Q: The target is ribosome-associated translation inhibitor RaiA, from Bacteroidota.

Target sequence: MDIRINPVGFSVNPVLEEFINKKFSKLEKYHDGIMSIDVTLKLEKDDHLENKLAEVHVDVKGQDVFAKKNAKTFEETVDELYDVLKRQLVRAKEKREN

Starting nanobody: EVQLVESGGGLVQPGGSLRLSCAASGFTISLYAMSWVRQAPGKGLEWIGVIFLSGSTHYNPSLKSLVTISRDNSKNTLYLQMNSLRAEDTATYYCARGKFSGGIYDPLDADIWGQGTTVTVSS

The two are predicted to dock like this:
Amino acid sequence: MDIRINPVGFSVNPVLEEFINKKFSKLEKYHDGIMSIDVTLKLEKDDHLENKLAEVHVDVKGQDVFAKKNAKTFEETVDELYDVLKRQLVRAKEKREN
Amino acid sequence: EVQLVESGGGLVQPGGSLRLSCAASGFTISLYAMSWVRQAPGKGLEWIGVIFLSGSTHYNPSLKSLVTISRDNSKNTLYLQMNSLRAEDTATYYCARGKFSGGIYDPLDADIWGQGTTVTVSS
């Protein structure tokens, strides 16, 4: 399973990169068909406190899942995305096995 | 005011090509998932594809070989290139700003729709 992190307009530090990799690698527990996870990180230009945006594409054999969240920190955004993606992957696996 | 305006539709011969444009105002298209959807006469909506913030494109598998989505961020404009057109491609084509429900992308829903541009494929 490949995890690719694409920061737009900034450099992500290794601690955040490791956090994202560790968090999203856990998604394999819920679906064994994950081919890749592409994470795009972006800072919104607005003065909103929740300007840490992430967009995630999960490539699951014949089914693509796309999610987006924003929060005060990238760590929080990634946590929220993990929860949403976990639920979608569990649902997708159940439908495929029926 | 947030607005999407499609253009470039018209009559085209079978086998021909056409490029549709979608001019966006009131927001920056590179910050959103942008999509194309079409509706043939008397039919439901058919998702064509999407371009995401990263520039990655994804398409309806049945249309993948016939269409290309691109954008020009300096003009704030979304494009749909269509090739090898057939009579069954006759439809109203809409651009849309993609909608995430509970954080998950929904291909057939949008928070902003354009008015549509009509493409007729006929000899």

All structures, and all verdicts on whether a mutation helps or harms binding, are computed rather than measured.

What does Asp106Arg, in the binder's CDR3, do?

A: The starting design has no reliable placement on the target, so Asp106 has no known partners. The modelled interaction gets weaker. The variant cannot be placed either, which leaves the cost of this charge reversal unexplained. The start remains the working design.

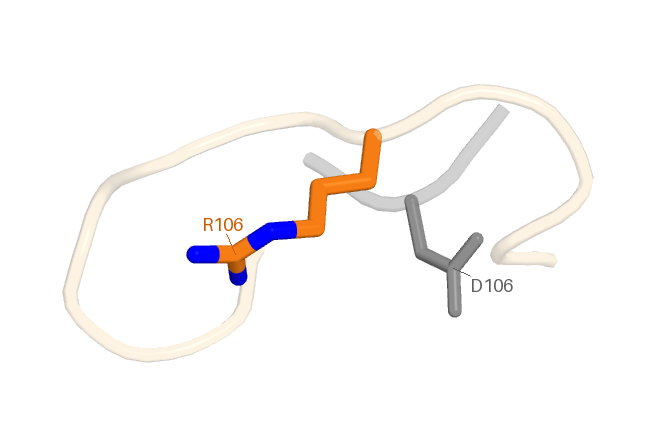
Asp106Arg, with the old binder laid onto the new pose: the old side chain is gray and the new one orange, while target residues, blue in close-ups, are too distant to appear here. These views use one predicted model apiece and draw its polar contacts as dashes; the text goes by what most predictions agree on, which may be fewer bonds.

Q: What about Gly103Ser in the same loop?

A: Gly103's contacts are likewise uncertain, and serine weakens the modelled interaction. No dependable pose emerges, though even a small side chain could restrict the backbone shapes open to glycine.

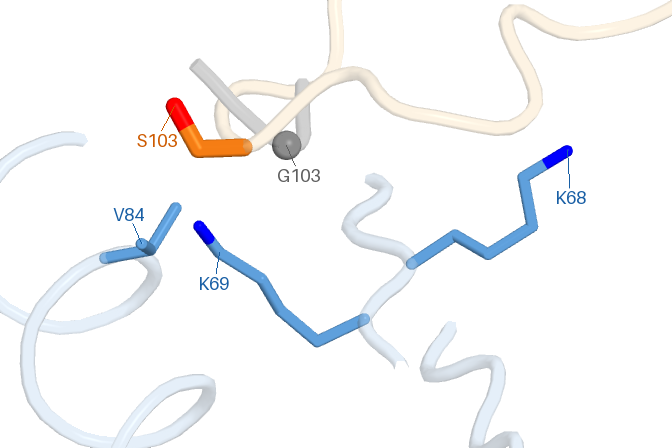
Gly103Ser, with target Lys68, Lys69 and Val84.

Q: And Gly102Ile, one position earlier?

A: What Gly102 touches is unknown. The modelled interaction comes out weaker, with the docking still unresolved. A beta-branched residue may stiffen CDR3 unhelpfully, but no contacts confirm that.

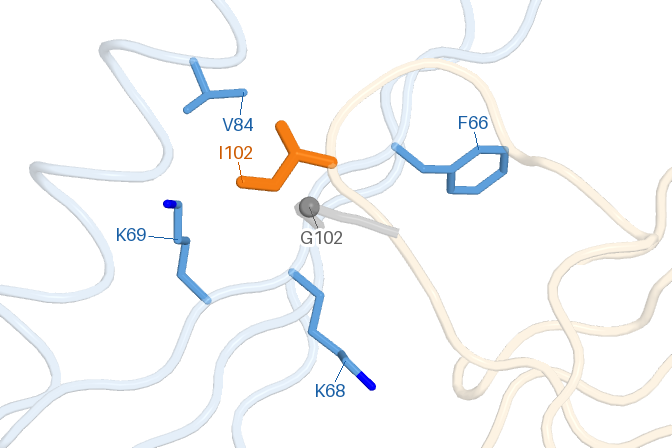
Gly102Ile, with the old binder laid onto the new pose, beside target Phe66, Lys68, Lys69 and Val84.

Q: Gly103Phe puts an aromatic ring into CDR3. How does it fare?

A: Against the start, where Gly103 has no assignable partner, it gives a weaker modelled interaction. The ring cannot be located with confidence. Since serine also loses ground, giving up glycine may matter more than what replaces it.

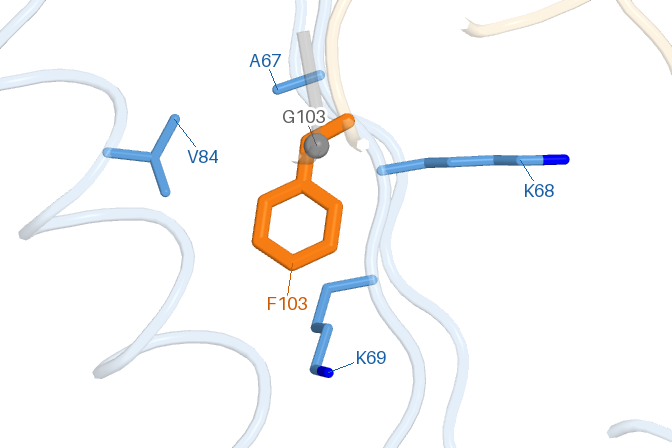
Gly103Phe, with target Ala67, Lys68, Lys69 and Val84.

Q: What happens with Leu53Arg/Phe100Gln, in the binder's CDR2 and CDR3?

A: Neither original residue has trustworthy contacts, and the pair weakens the modelled interaction. Both mutations trade hydrophobic side chains for polar ones, but the pose stays uncertain and their effects cannot be separated.

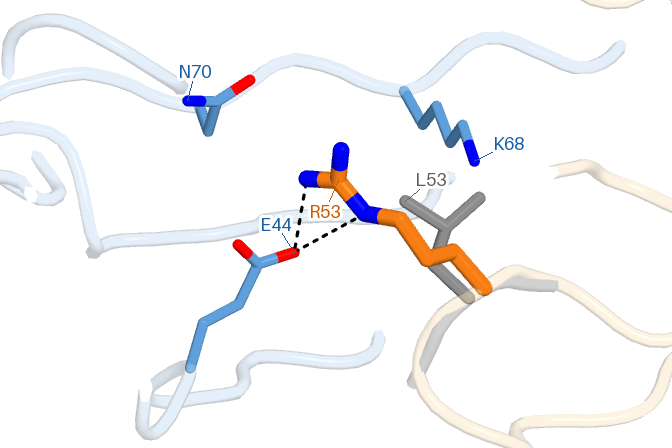
Leu53Arg, with the old binder laid onto the new pose, beside target Glu44, Lys68 and Asn70.

Q: How about Gly103Tyr, a ring with a hydroxyl?

A: Gly103's surroundings are still undefined. With tyrosine the modelled interaction is weaker, and the binder finds no clear position. That fits a preference for glycine at this point in CDR3.

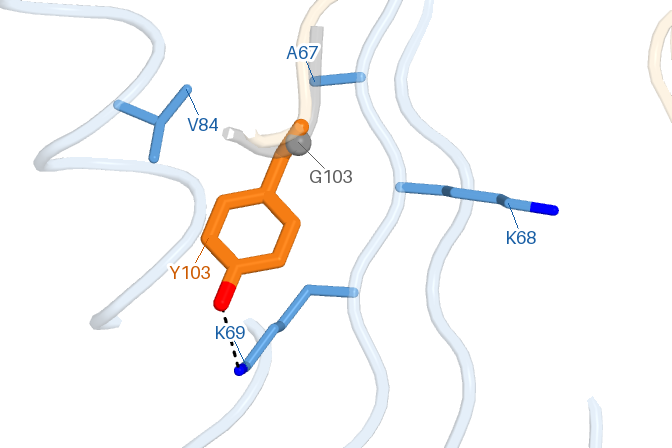
Gly103Tyr, with target Ala67, Lys68, Lys69 and Val84.

Q: And Ser30Glu/Tyr105Ile, in CDR1 and CDR3?

A: No partners can be named for Ser30 or Tyr105. The modelled interaction weakens. The variant adds a negative charge and removes an aromatic ring, and without a credible pose neither can be singled out.

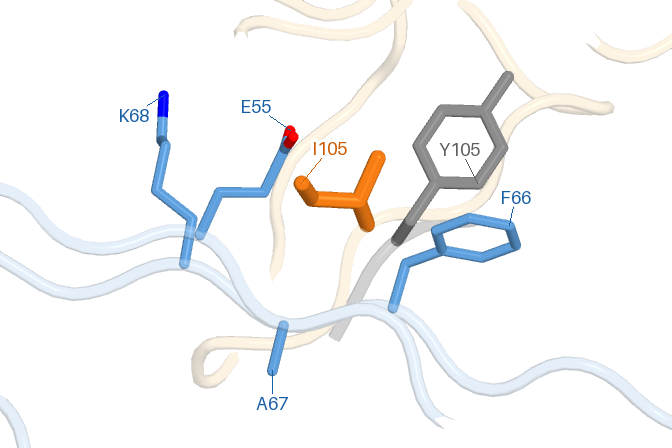
Tyr105Ile, with target Glu55, Phe66, Ala67 and Lys68.

Q: What does Ser54Asn do in CDR2?

A: Ser54 has no defined contacts in the start. The modelled interaction gets stronger, and this variant becomes the working design. The binder now takes a definite position, with Asn54 just grazing Thr40 and Glu55 on the target's strands. The longer amide may reach this polar patch better, although such light contact hardly explains the gain.

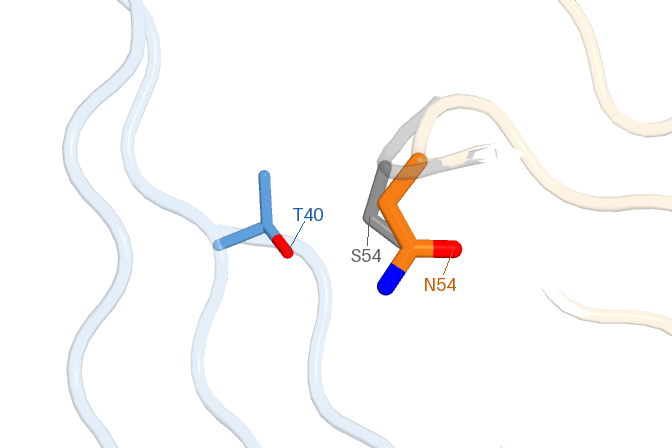
Ser54Asn, with target Thr40.

Q: With Asn54 in place, what does Gly103Phe do?

A: In the working design, Gly103 makes a backbone-to-backbone hydrogen bond with target Lys68. Phenylalanine makes the modelled interaction much weaker, and the pose becomes unreliable again. CDR3 probably needs glycine's compactness or flexibility to lie against that target strand.

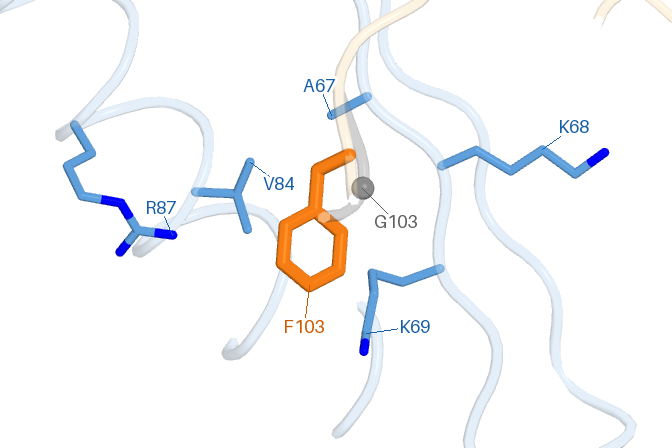
Gly103Phe, with target Ala67, Lys68, Lys69, Val84 and Arg87.

Q: What about Leu31Asn in CDR1?

A: Leu31 only brushes target Lys42. The mutation strengthens the modelled interaction and joins Asn54 in the working design. Asn31 hydrogen bonds to that lysine, a plausible source of the gain, since an amide oxygen can accept a bond from its charged tip and leucine cannot.

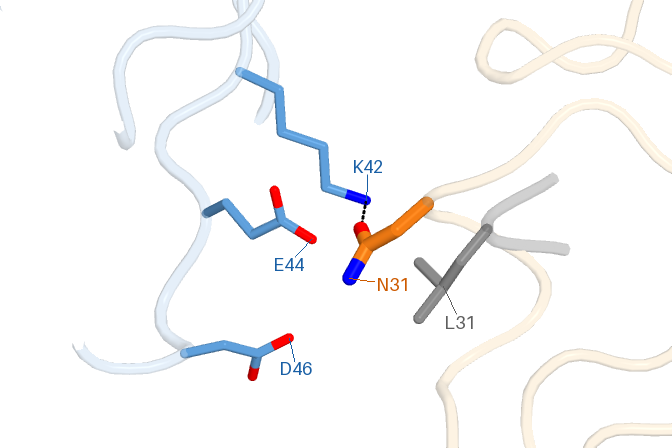
Leu31Asn, with target Lys42, Glu44 and Asp46.

Q: How does Phe52Leu/Asp106Arg, in CDR2 and CDR3, turn out?

A: Phe52 rests against target Glu55 and Phe66, while Asp106 has no lasting contact. The modelled interaction becomes much stronger, and both mutations are carried forward.

Leu52 keeps the same partners, and Arg106 lies near target Arg91, a pairing of like charges that should not help in itself. Elsewhere, binder Val50 now meets target Phe66, and binder Ile104 meets target Ala67. The smaller leucine may let the surfaces settle closer. Still, Asp106Arg was unfavorable alone only in a different background, so neither mutation can take sole credit.

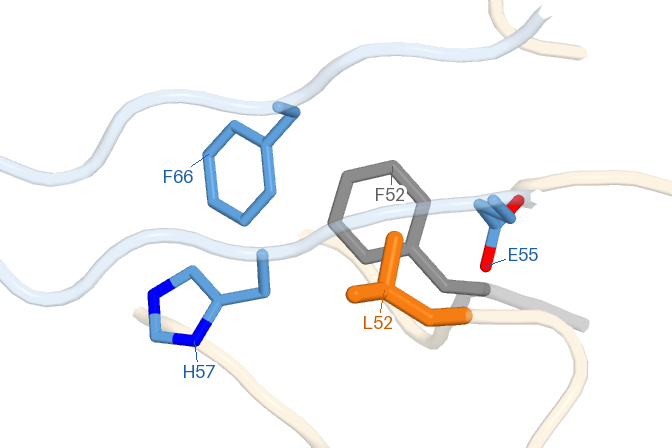
Phe52Leu, with target Glu55, His57 and Phe66.

Q: What comes of Ala33Tyr/Leu52Met, in CDR1 and CDR2?

A: Ala33 scarcely reaches target Glu55, and Leu52 lies against target Glu55 and Phe66. The pair gives a much stronger modelled interaction and enters the working design.

Tyr33 hydrogen bonds to target Glu55 and packs against Phe66, while Met52 keeps leucine's partners and adds target His57. Binder Leu53 gains contact with the target's own Leu53, and binder Asn54 gains packing and a backbone hydrogen bond with target Glu55. In exchange, binder Asn31 loses its bond to target Lys42, and binder Phe100 leaves target Phe66. Tyrosine's hydroxyl and ring seem suited to an acid beside an aromatic, and flexible methionine may fill the adjoining space, but their shares are unknown.

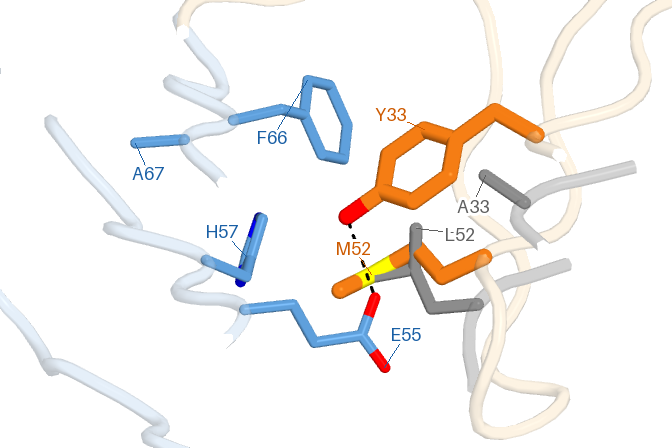
Ala33Tyr/Leu52Met, with target Glu55, His57, Phe66 and Ala67.

Q: And Tyr33Val/Asn54Ser, in those same loops?

A: Tyr33 engages target Glu55 and Phe66, and Asn54 has packing and hydrogen bonds with target Thr40 and Glu55. The modelled interaction gets weaker, so the working design stands.

Val33 only skims target Glu55, and Ser54 retains just the packing against Thr40. The contact between the binder's and the target's Leu53 also goes, although binder Asn31 regains its bond to target Lys42. The shorter side chains probably cannot sustain the hydrogen bonding around Thr40 and Glu55.

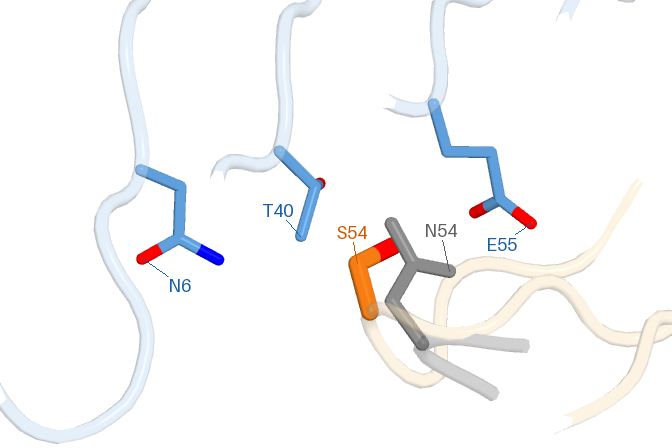
Asn54Ser, with target Asn6, Thr40 and Glu55.

Q: What is the effect of His58Arg/Phe100Tyr, in CDR2 and CDR3?

A: His58 sits against target His57 and Phe66, and Phe100 against target Ala67 and Lys68. The result is a much weaker modelled interaction.

Arg58 instead packs and forms a salt bridge with target Asp64, while Tyr100 holds no steady contact. The binder shifts, losing the packing of its Asn54 against target Glu55 and its Ile104 against target Ala67. A new salt bridge apparently does not repay the lost fit, though either mutation could be responsible.

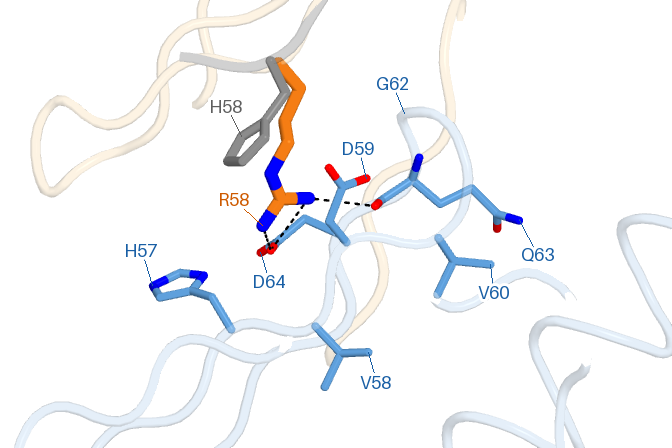
His58Arg, with the old binder laid onto the new pose, beside target residues including His57, Asp59 and Asp64.

Q: How about Tyr59Lys/Tyr105Val, also in CDR2 and CDR3?

A: Tyr59 lightly touches target Asp64. Tyr105 both packs against target Phe66 and pairs with it through a backbone hydrogen bond. The modelled interaction weakens sharply, and no reliable pose remains. Losing the Tyr105 ring looks the likelier cause, given its closer involvement, but no variant isolates it.

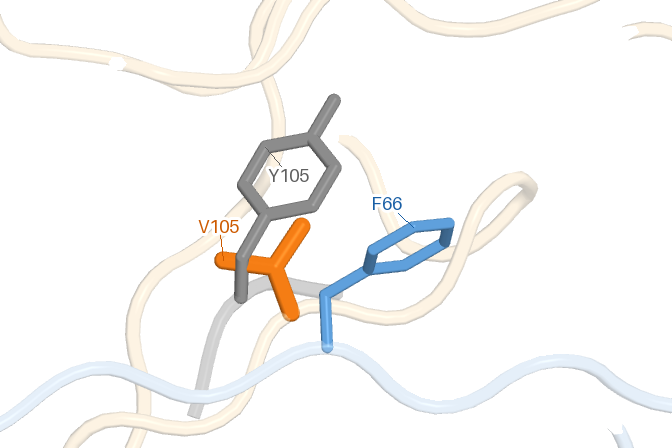
Tyr105Val, with target Phe66.

Q: What does Met52Thr/His58Ala do within CDR2?

A: Both original residues press against target His57 and Phe66, and Met52 also reaches Glu55. The modelled interaction is far weaker, and the binder can no longer be placed confidently. Shortening both side chains presumably strips much of the cover from those target rings.

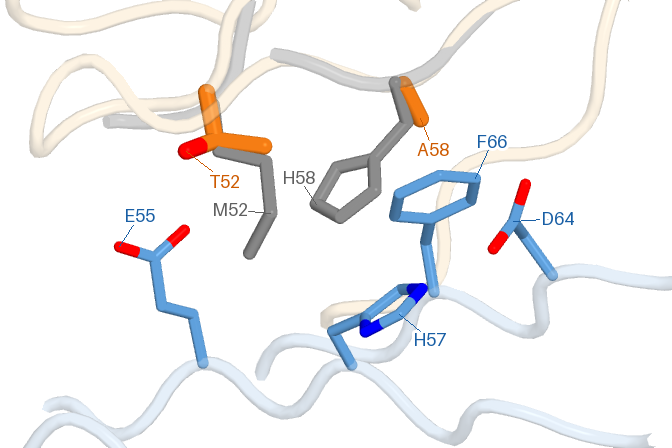
Met52Thr/His58Ala, with the variant laid onto the earlier design's pose, beside target Glu55, His57, Asp64 and Phe66.

Q: What about Gly103Trp in CDR3?

A: Gly103 has its backbone hydrogen bond to target Lys68. Tryptophan greatly weakens the modelled interaction. Yet the bond survives, and the ring adds packing against target Lys69 and Val84, while packing on target Glu55 passes from binder Asn54 to Tyr33. These contacts do not explain so large a loss; strain in the loop is one possibility.

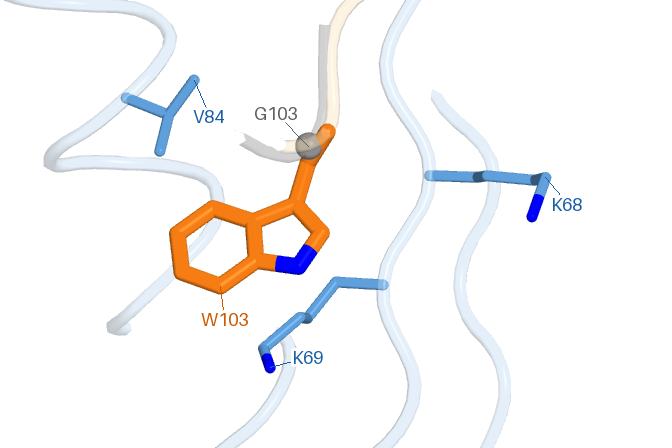
Gly103Trp, with target Lys68, Lys69 and Val84.

Q: And Gly103Tyr on the current working design?

A: It replaces the same glycine, paired with the backbone of target Lys68. The modelled interaction gets much weaker, and the placement turns uncertain. The added contacts in CDR1 and CDR2 do not seem to make this position any more tolerant of a side chain.

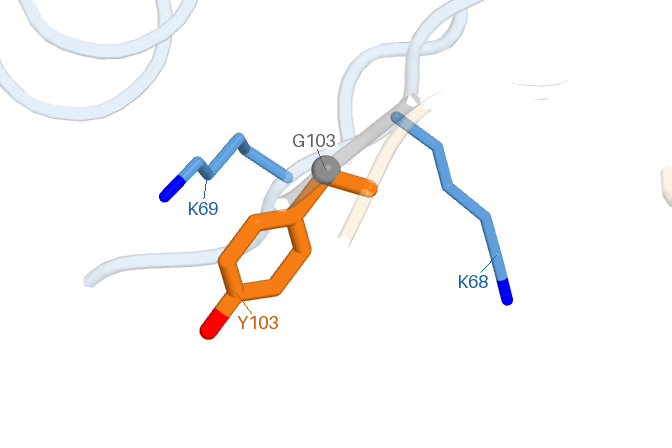
Gly103Tyr, with target Lys68 and Lys69.

Q: How does Val50Thr/Gly103Asn, in CDR2 and CDR3, fare?

A: Val50 leans on target Phe66, and Gly103 bonds to target Lys68. Together the mutations leave the modelled interaction much weaker.

Thr50 still meets that phenylalanine, and Asn103 keeps the backbone bond and adds another to the lysine's backbone. However, the pose moves: binder Met52 leaves target His57, the two Leu53 residues part, and binder Asn54 loses its hydrogen bond to target Thr40. Replacing glycine may displace the binder, though a polar threonine beside an aromatic ring could also contribute.

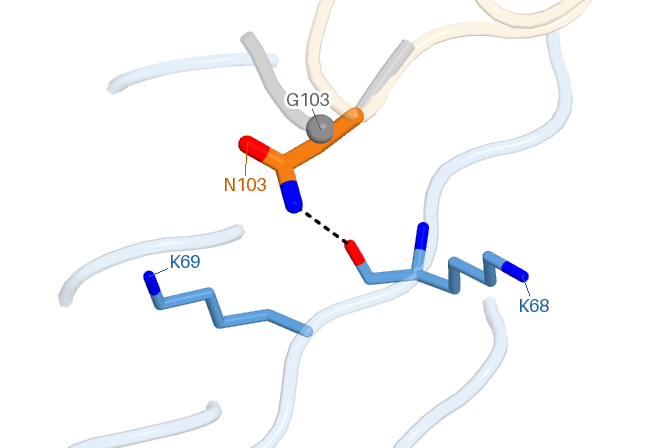
Gly103Asn, with target Lys68 and Lys69.

Q: Which design is best overall?

A: It is the working design carrying Leu31Asn/Ala33Tyr/Phe52Met/Ser54Asn/Asp106Arg. Its modelled interaction is much stronger than that of the start, and its interface is predicted with confidence.

Its sequence: EVQLVESGGGLVQPGGSLRLSCAASGFTISNYYMSWVRQAPGKGLEWIGVIMLNGSTHYNPSLKSLVTISRDNSKNTLYLQMNSLRAEDTATYYCARGKFSGGIYRPLDADIWGQGTTVTVSS

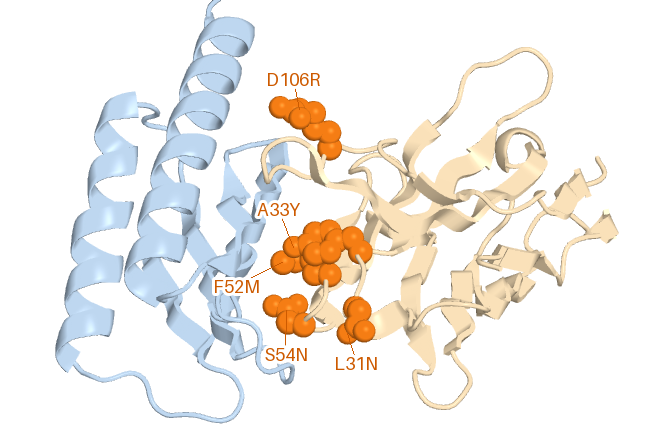
The whole final complex, with the target pale blue, the binder pale orange and side chains that differ from the start as orange spheres.

Q: What does this target want from a binder?

A: The predictions favor hydrophobic and aromatic side chains around target Phe66, supplied by binder Tyr33, Val50, Met52, His58 and Tyr105, with Met52 and His58 also covering target His57. Beside that patch they favor hydrogen bonding groups with enough reach: binder Tyr33 for target Glu55, and binder Asn54 for target Thr40. Binder Leu53 adds nonpolar packing against target Leu53, Glu55 and Lys68.

In CDR3, Gly103 and Tyr105 pair with the backbone of target Lys68 and Phe66. Hydrophobic residues support them, Phe100 against target Ala67 and Lys68, and Ile104 against target Ala67 and the helix residues Val84 and Gln88. The case for binder Arg106 and Asn31 is less clear: the first hydrogen bonds to target Gln88 but sits near Arg91, and the second no longer bonds to target Lys42.

The predictions argue most consistently against replacing binder Gly103, where serine, phenylalanine, tyrosine and tryptophan each lose ground alone. They also disfavor the paired mutations that shorten binder positions 33 and 54, trim 52 and 58 together, or remove the ring at 105. An extra salt bridge or hydrogen bond is not favored when it comes with lost packing across the target's strands.